# Mutating a minibinder against a DUF1579 protein

The target is a DUF1579 domain-containing protein from Agarivorans, and the sequence may cover just one domain of it.

Target sequence: MKLSILLLPFLLTSGLLHAQDAINLDSLIGLWGSSEDQGQSIWGYDQYNADGTINSWGTFPDSIADFRIDGRYEISGELGTTICLTISRTSHPEILPVGTQWCDQIISISEDEFVYQDPDGEQHVLYRQKVGEAYY

Starting design: MERFRKELKIEKLPDGTIVLTLTIYTKDPEDPEVLEAARNFLGFFRKYPNKDVPQEAEVFIVEV

In silico complex, binder last:
């Protein structure tokens, strides 16, 4: 006799509650570092400014060239989680010209990490840096 | 004295594609610093997705 009573204990819903009110956009303002080793070494910096500008700089891979990229960001979307960037100045116009625009989805912003998803669906993590620790 | 040597080449192909090639010359292809340099190079192109300029990024690690 096959009495198949499958009790599926669905412990759901707790993860969804964090998406509703977790994004504090004032926390975006500041200095962030790009890293391929979870923040242990920083290859590039982003300064998000309260006036809607962004300044980015770093060492282009290998000491052959440094990069500097300036732009504006705008927050939009129903939950205020879409961030769009438009390049206004670039040290490498052949690969990233002025006027280049794309939009990312903000996943979370914490004291230490800024997580976003790009248009291809890949997640990225930026690591908060202390203001004044990095200059070029 | 460098632990390894890097060369960056930027080419424009006839079809307009920009190819960026990082070549790393090292005595130890498994050196964590070599692997870090390769990852950081590719990380730049992951961070700045530009659909309007066709581009390819490549890394070669050459044991010397």
């Amino acid at each position: 006799m096959k009495l198949s009573i499958l009790l599926l204990p669905f412990l759901l819903t707790s993860g969804l509650l964090h998406a509703q009110d977790a994004i504090n956009l004032d926390s975006l303002i500041g200095l962030w570092g790009s890293s391929e080793d979870q923040g242990q070494s920083i290859w590039g910096y982003d300064q998000y400014n309260a006036d809607g500008t962004i300044n980015s700089w770093g060492t282009f891979p290998d000491s052959i060239a440094d990069f500097r990229i300036d732009g504006r960001y705008e927050i939009s979307g129903e939950l205020g989680t879409t961030i769009c960037l438009t390049i206004s100045r670039t040290s490498h116009p052949e690969i990233l010209p002025v006027g280049t625009q794309w939009c990312d989805q903000i996943i979370s912003i914490s004291e230490d990490e800024f997580v976003y998803q790009d248009p291809d669906g890949e997640q990225h993590v930026l690591y908060r840096q202390k203001v004044g620790e990095a200059y070029y | 004295m460098e632990r390894f040597r890097k060369e960056l080449k930027i080419e424009k192909l006839p079809d307009g594609t920009i190819v960026l090639t990082l070549t790393i010359y090292t005595k130890d292809p498994e050196d964590p610093e070599v692997l870090e340099a390769a990852r950081n190079f590719l990380g730049f192109f992951r961070k700045y997705p530009n659909k309007d300029v066709p581009q390819e990024a490549e890394v070669f690690i050459v044991e010397v």

All structures and binding effects here come from modelling, and none has been tested at the bench.

The 64-residue binder rests its helix against the target's strands and adjoining loops. Binder Phe44 and Tyr48 lie in a hydrophobic patch that includes target Trp43, Phe60, Phe67, Ile69 and Trp102. Beside them, binder Arg46 and Lys47 pair with acidic side chains, while the binder's strands reach target Phe60, Asp62 and Ile95.

Each candidate is compared with the reference, the best design so far. Mutations are always in the binder.

## Candidate 1

Changing arginine 46 to alanine and lysine 47 to leucine makes predicted binding far weaker. In the reference, these helix residues form salt bridges, Arg46 with target Glu36 and Glu122, and Lys47 with target Asp46. The candidate has no reliable placement. Losing both positive charges against an acidic surface is a plausible cause, though their shares are unknown.

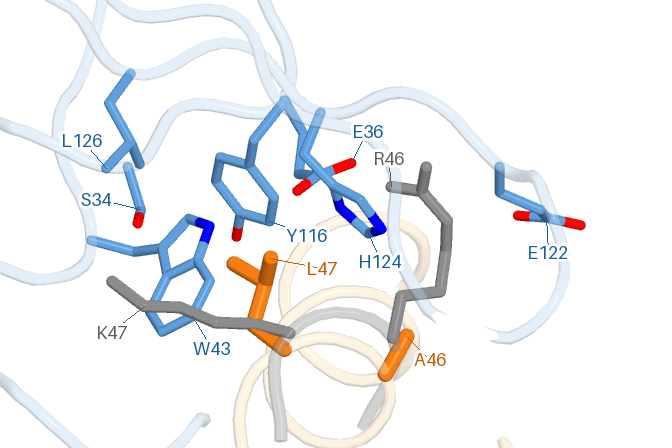
Arginine 46 to alanine and lysine 47 to leucine, overlaid on the earlier pose near target Ser34, Glu36, Trp43 and Glu122, with old side chains gray, new ones orange and target residues blue. In every panel, a dashed line is a polar contact in that particular model; the discussion ignores those that don't recur across predictions.

## Candidate 2

Glutamate 36 to leucine, with lysine 51 to arginine, is favored by the calculation. The helix glutamate hydrogen-bonds to target Ser41 but sits near the like charge of target Asp37. Leucine instead rests against target Glu36 and Asp37, while loop position 51 keeps its salt bridge to target Asp120. Relief of repulsion may explain the gain, but neither mutation is isolated. Both enter the reference.

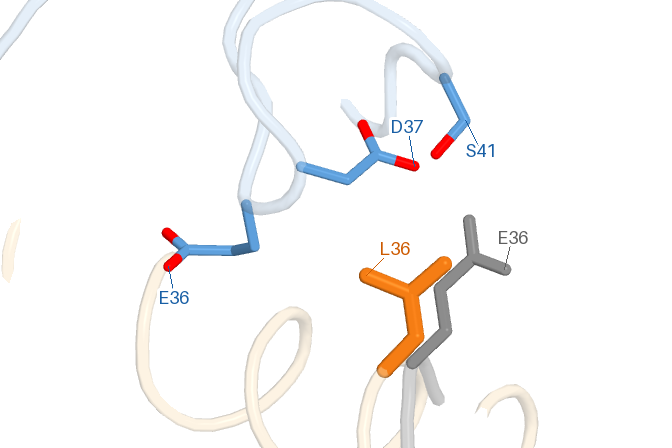
Glutamate 36 to leucine, beside target Glu36, Asp37 and Ser41.

## Candidate 3

Mutating phenylalanine 41 to tyrosine leaves predicted binding about the same. Either ring leans from the helix onto target Pro61, and the added hydroxyl finds no partner on the target. Phenylalanine stays.

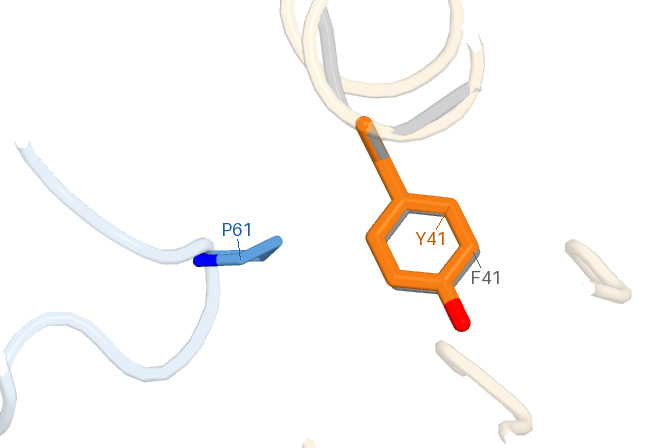
Phenylalanine 41 to tyrosine, beside target Pro61.

## Candidate 4

With lysine 6 to glutamine and glycine 43 to alanine, the design is predicted to bind better. On the first strand, Gln6 hydrogen-bonds to the backbone of target Pro61, which lysine only grazes. Ala43 firms up glycine's marginal contact with target Glu36 and Trp43, and alanine generally stabilizes helices too. Either could contribute, and both are carried forward.

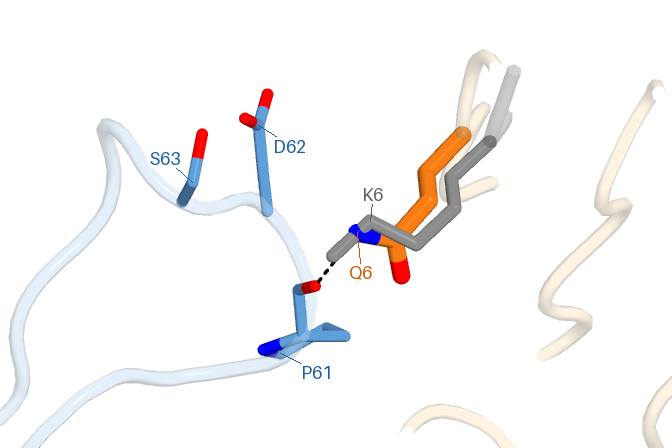
Lysine 6 to glutamine, near target Pro61, Asp62 and Ser63.

## Candidate 5

Alanine 43 to methionine plus phenylalanine 44 to valine is computed to be strongly unfavorable. Met43 loses touch with target Trp43. Val44 still meets target Trp43 and Phe60 but falls short of Phe67 and Ile69, probably leaving the hydrophobic patch underfilled. Binder Arg46 also loses its salt bridge to target Glu36. The reference stands.

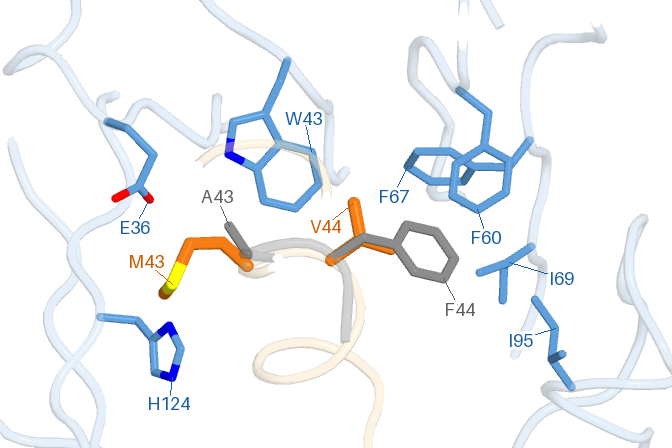
Alanine 43 to methionine and phenylalanine 44 to valine, among target Glu36, Trp43, Phe60, Phe67 and Ile69.

## Candidate 6

The calculation is indifferent to valine 53 to isoleucine. This loop valine only brushes target Glu94, whereas isoleucine reaches target Pro97. The added contact appears too peripheral to matter, and valine is retained.

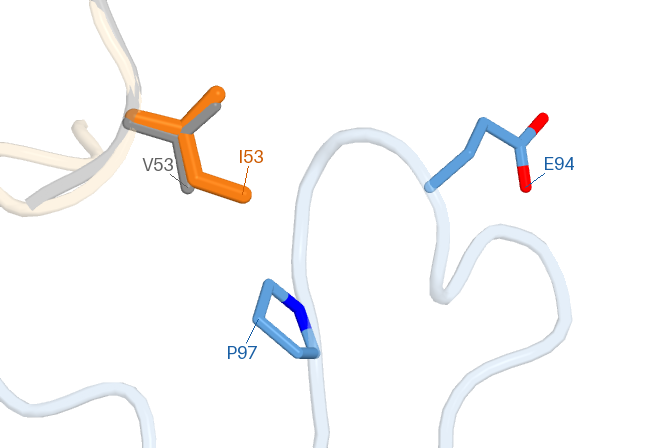
Valine 53 to isoleucine, near target Glu94 and Pro97.

## Candidate 7

For arginine 46 to glutamine, predicted binding is essentially unchanged. The salt bridge to target Glu36 gives way to contact with target His124. That bridge seems dispensable in this reference, or else the new contact compensates. Arginine remains.

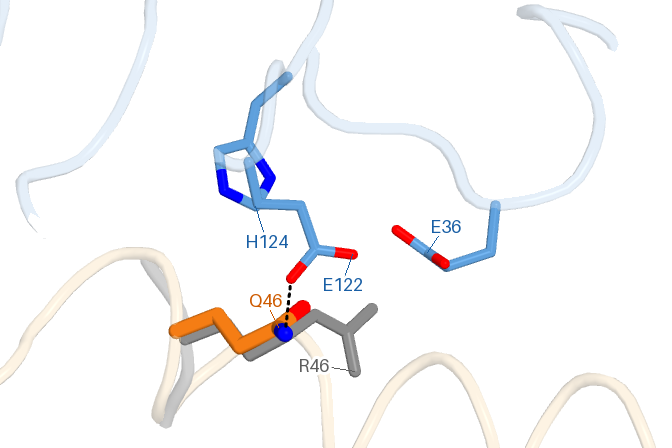
Arginine 46 to glutamine, near target Glu36, Glu122 and His124.

## Candidate 8

The pairing of tyrosine 48 to isoleucine and asparagine 50 to valine is predicted to bind much worse. Tyr48 spans target Trp43, Phe67, Ile69, Leu96 and Trp102, of which isoleucine keeps only Leu96. In the following loop, valine cannot replace the hydrogen bond from Asn50 to the backbone of target Ile95. Losing the broad ring is the likelier cause, though it is not isolated. Neither mutation is kept.

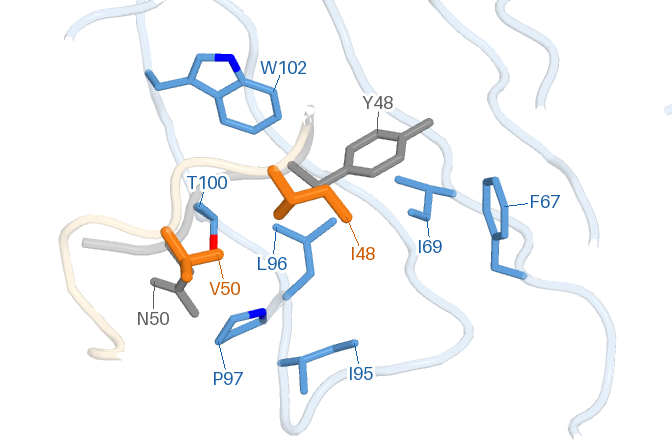
Tyrosine 48 to isoleucine and asparagine 50 to valine, among target Phe67, Ile69, Ile95, Leu96 and Trp102.

## Candidate 9

Alanine 43 to isoleucine, together with lysine 47 to isoleucine, is heavily disfavored by the calculation, and the model finds no dependable pose. Lys47 normally lies along target Trp43, hydrogen-bonds to Ser34 and pairs with Asp46. Isoleucine can make neither polar interaction. Candidate 1 also removes this lysine, which casts suspicion on its loss, although branching at position 43 may hurt too. Both mutations are dropped.

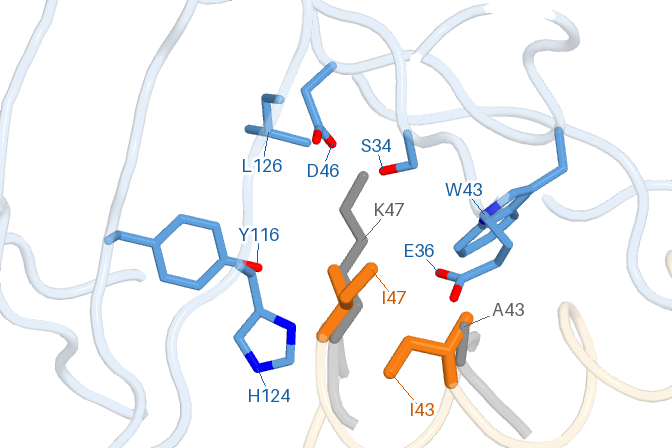
Alanine 43 to isoleucine and lysine 47 to isoleucine, near target Ser34, Glu36, Trp43 and Asp46.

## Candidate 10

Glutamine 6 to glutamate and arginine 39 to glutamine together are computed to be neutral. Glu6 still touches target Pro61 but loses the backbone hydrogen bond, and Gln39 on the helix keeps arginine's contact with target Glu36. Neither that bond nor the arginine's charge looks essential. The reference is unchanged.

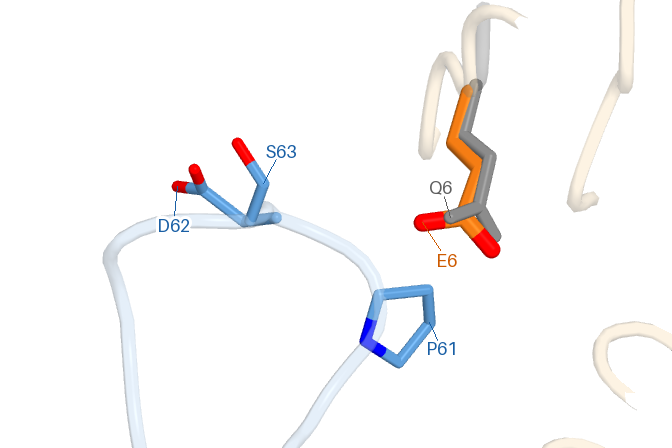
Glutamine 6 to glutamate, near target Pro61, Asp62 and Ser63.

## Candidate 11

After phenylalanine 45 to tryptophan and lysine 47 to glutamate, predicted binding is much weaker. Glu47 preserves the contacts with target Ser34 and Trp43 but puts a negative charge beside target Asp46. Trp45 trades target Phe60 for Ile95, and binder Phe41 comes off target Pro61. Charge repulsion fits the earlier losses at position 47, though the larger ring may share the blame. Neither is adopted.

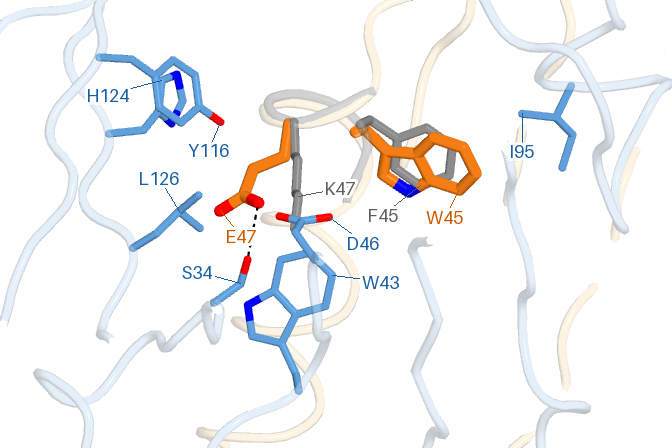
Phenylalanine 45 to tryptophan and lysine 47 to glutamate, near target Ser34, Trp43, Asp46 and Ile95.

## Candidate 12

Taking alanine 43 to lysine makes no appreciable difference to predicted binding. Lysine keeps alanine's contacts and adds salt bridges to target Glu36 and Glu122, contact with His124 and a hydrogen bond to the Gln123 backbone. Binder Arg46 meanwhile loses its bridge to target Glu36, so the cations may simply compete. The position evidently has room for a long side chain, but alanine stays.

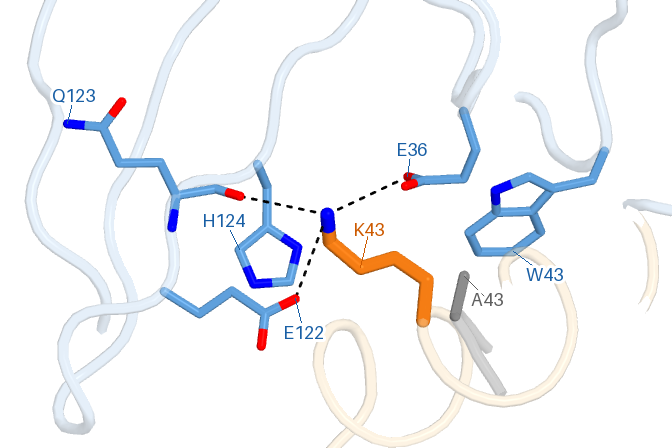
Alanine 43 to lysine, among target Glu36, Trp43, Glu122, Gln123 and His124.

## Candidate 13

Proline 49 to leucine is computed to be favorable. Just past the helix, proline touches target Trp102, whereas leucine turns to target Ile95. Binder Ile10 also gains Ile95, and Tyr48 gains a hydrogen bond to target Asp46. Binder Phe44 loses target Ile69, and Asn50 its bond to the target backbone. Better burial of Ile95, perhaps helped by a freer loop, may outweigh those losses. This becomes the reference.

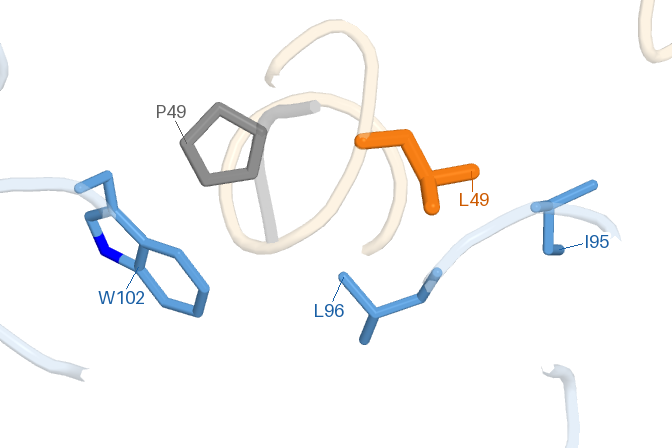
Proline 49 to leucine, near target Ile95, Leu96 and Trp102.

## Candidate 14

With valine 53 to isoleucine and glutamine 55 to valine, the design is predicted to bind about as well. Ile53 gains target Ile95 and Pro97, but Val55, on the third strand, gives up a hydrogen bond to the Ile95 backbone. Binder Ile10 also loses Ile95, and Tyr48 its bond to target Asp46. Gains and losses may cancel, and the reference holds.

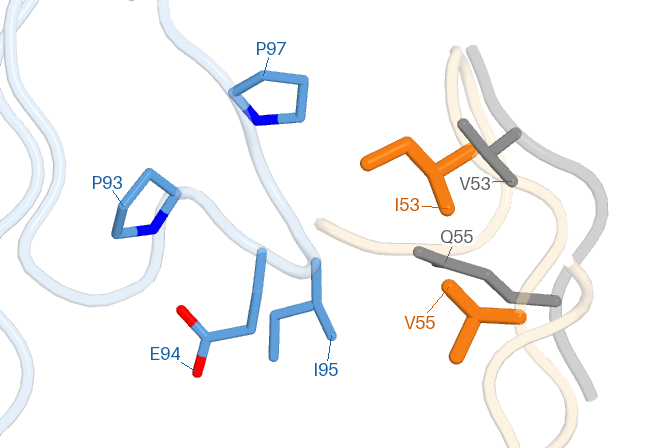
Valine 53 to isoleucine and glutamine 55 to valine, near target Glu94, Ile95 and Pro97.

## Candidate 15

The calculation strongly disfavors phenylalanine 44 to tyrosine combined with aspartate 52 to leucine. Tyr44 retains target Trp43, Phe60 and Phe67. In the loop, Leu52 touches target Leu96 and Thr100 but loses aspartate's hydrogen bond to Thr100. These modest changes do not readily explain so large a drop. A buried, unpaired hydroxyl or the missing bond could be responsible, and both mutations are discarded.

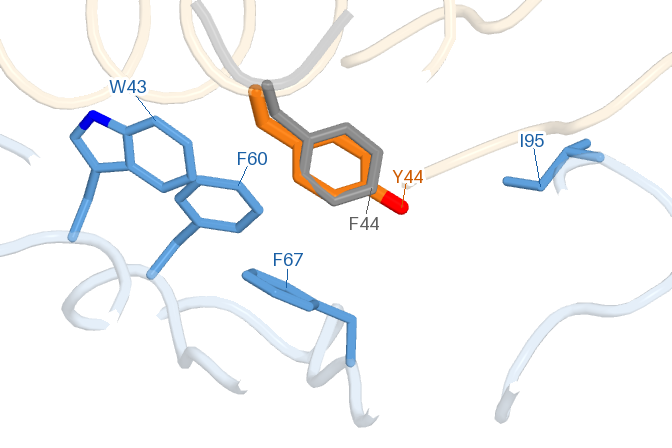
Phenylalanine 44 to tyrosine, among target Trp43, Phe60, Phe67 and Ile95.

## Candidate 16

Glutamine 6 to asparagine, alongside phenylalanine 44 to valine, gives weaker predicted binding. Asn6 moves from target Pro61 to Ile64, and binder Leu22 also loses Pro61. Val44 again fails to reach target Phe67. The echo of candidate 5 suggests that position 44 needs its ring, although valine never appears alone. The reference is kept.

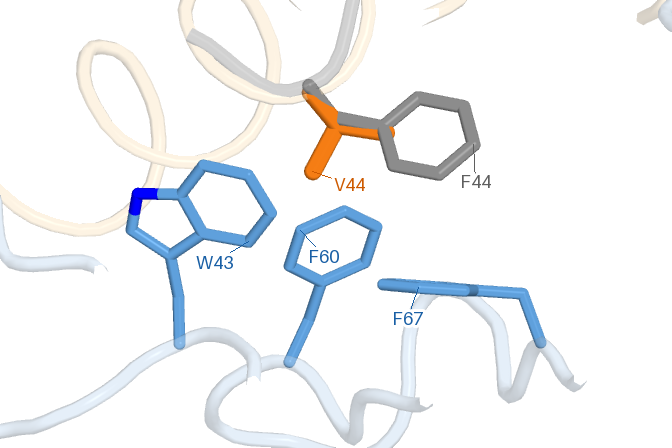
Phenylalanine 44 to valine, beside target Trp43, Phe60 and Phe67.

## Candidate 17

A design carrying phenylalanine 41 to leucine and arginine 46 to glutamine is predicted to bind far worse. Leu41 shifts from target Pro61 to Phe60, and binder Leu22 leaves Pro61 as well. Gln46 keeps target His124 but forfeits salt bridges to Asp118 and Glu122. Its neutrality in candidate 7 points toward Leu41, yet arginine has different partners in this reference and may now matter more. Neither mutation is retained.

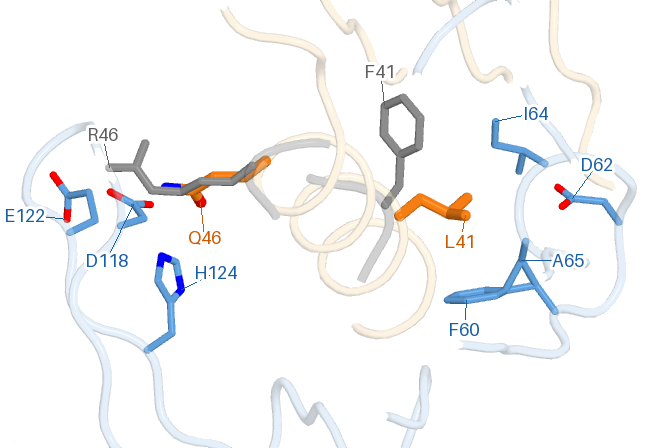
Phenylalanine 41 to leucine and arginine 46 to glutamine, near target Phe60, Asp118, Glu122 and His124.

## Candidate 18

Arginine 46 to phenylalanine with arginine 51 to glutamate is computed to be highly unfavorable. Phe46 makes no stable target contact. Glu51 gives up arginine's contacts with target Thr100 and Trp102 and sits near the like charge of Asp120. The binder shifts, and its Tyr48 loses target Trp43 and Asp46. Stripping positive charge from this acidic edge probably accounts for the drop, and the reference stands.

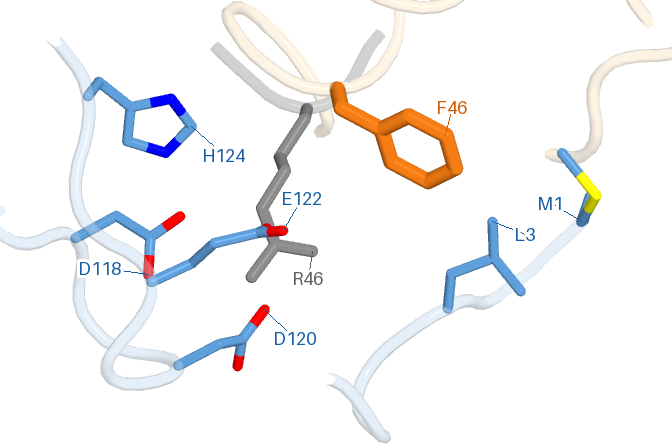
Arginine 46 to phenylalanine, near target Asp118, Asp120, Glu122 and His124.

## What the target wants

The best design is candidate 13, with a confidently modelled interface and far stronger predicted binding than the start. It carries lysine 6 to glutamine, glutamate 36 to leucine, glycine 43 to alanine, proline 49 to leucine and lysine 51 to arginine.

Final design: MERFRQELKIEKLPDGTIVLTLTIYTKDPEDPEVLLAARNFLAFFRKYLNRDVPQEAEVFIVEV

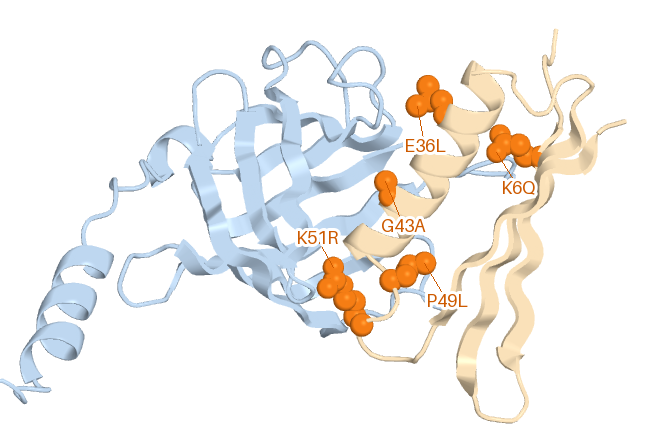
The final complex, with the target pale blue, the binder pale orange and side chains that differ from the start as orange spheres.

The predictions favor an aromatic center: binder Phe44 and Tyr48 over target Trp43 and Phe67, with phenylalanine or tyrosine at binder position 41 against target Pro61. They also favor leucine at binder position 49, against target Ile95.

Around this center, they favor matching the target's acids, with binder Lys47 at target Asp46, Arg46 near Asp118 and Glu122, a positive residue at binder position 51 and an uncharged one at 36. Binder position 43 accepts alanine or lysine, and positions 6, 39 and 53 tolerate some variation.

The changes to avoid, inferred largely from paired mutations, are swapping the central rings for smaller aliphatic side chains, replacing Lys47, and placing negative charge beside target Asp37, Asp46 or Asp120. Added contacts alone do not ensure stronger predicted binding.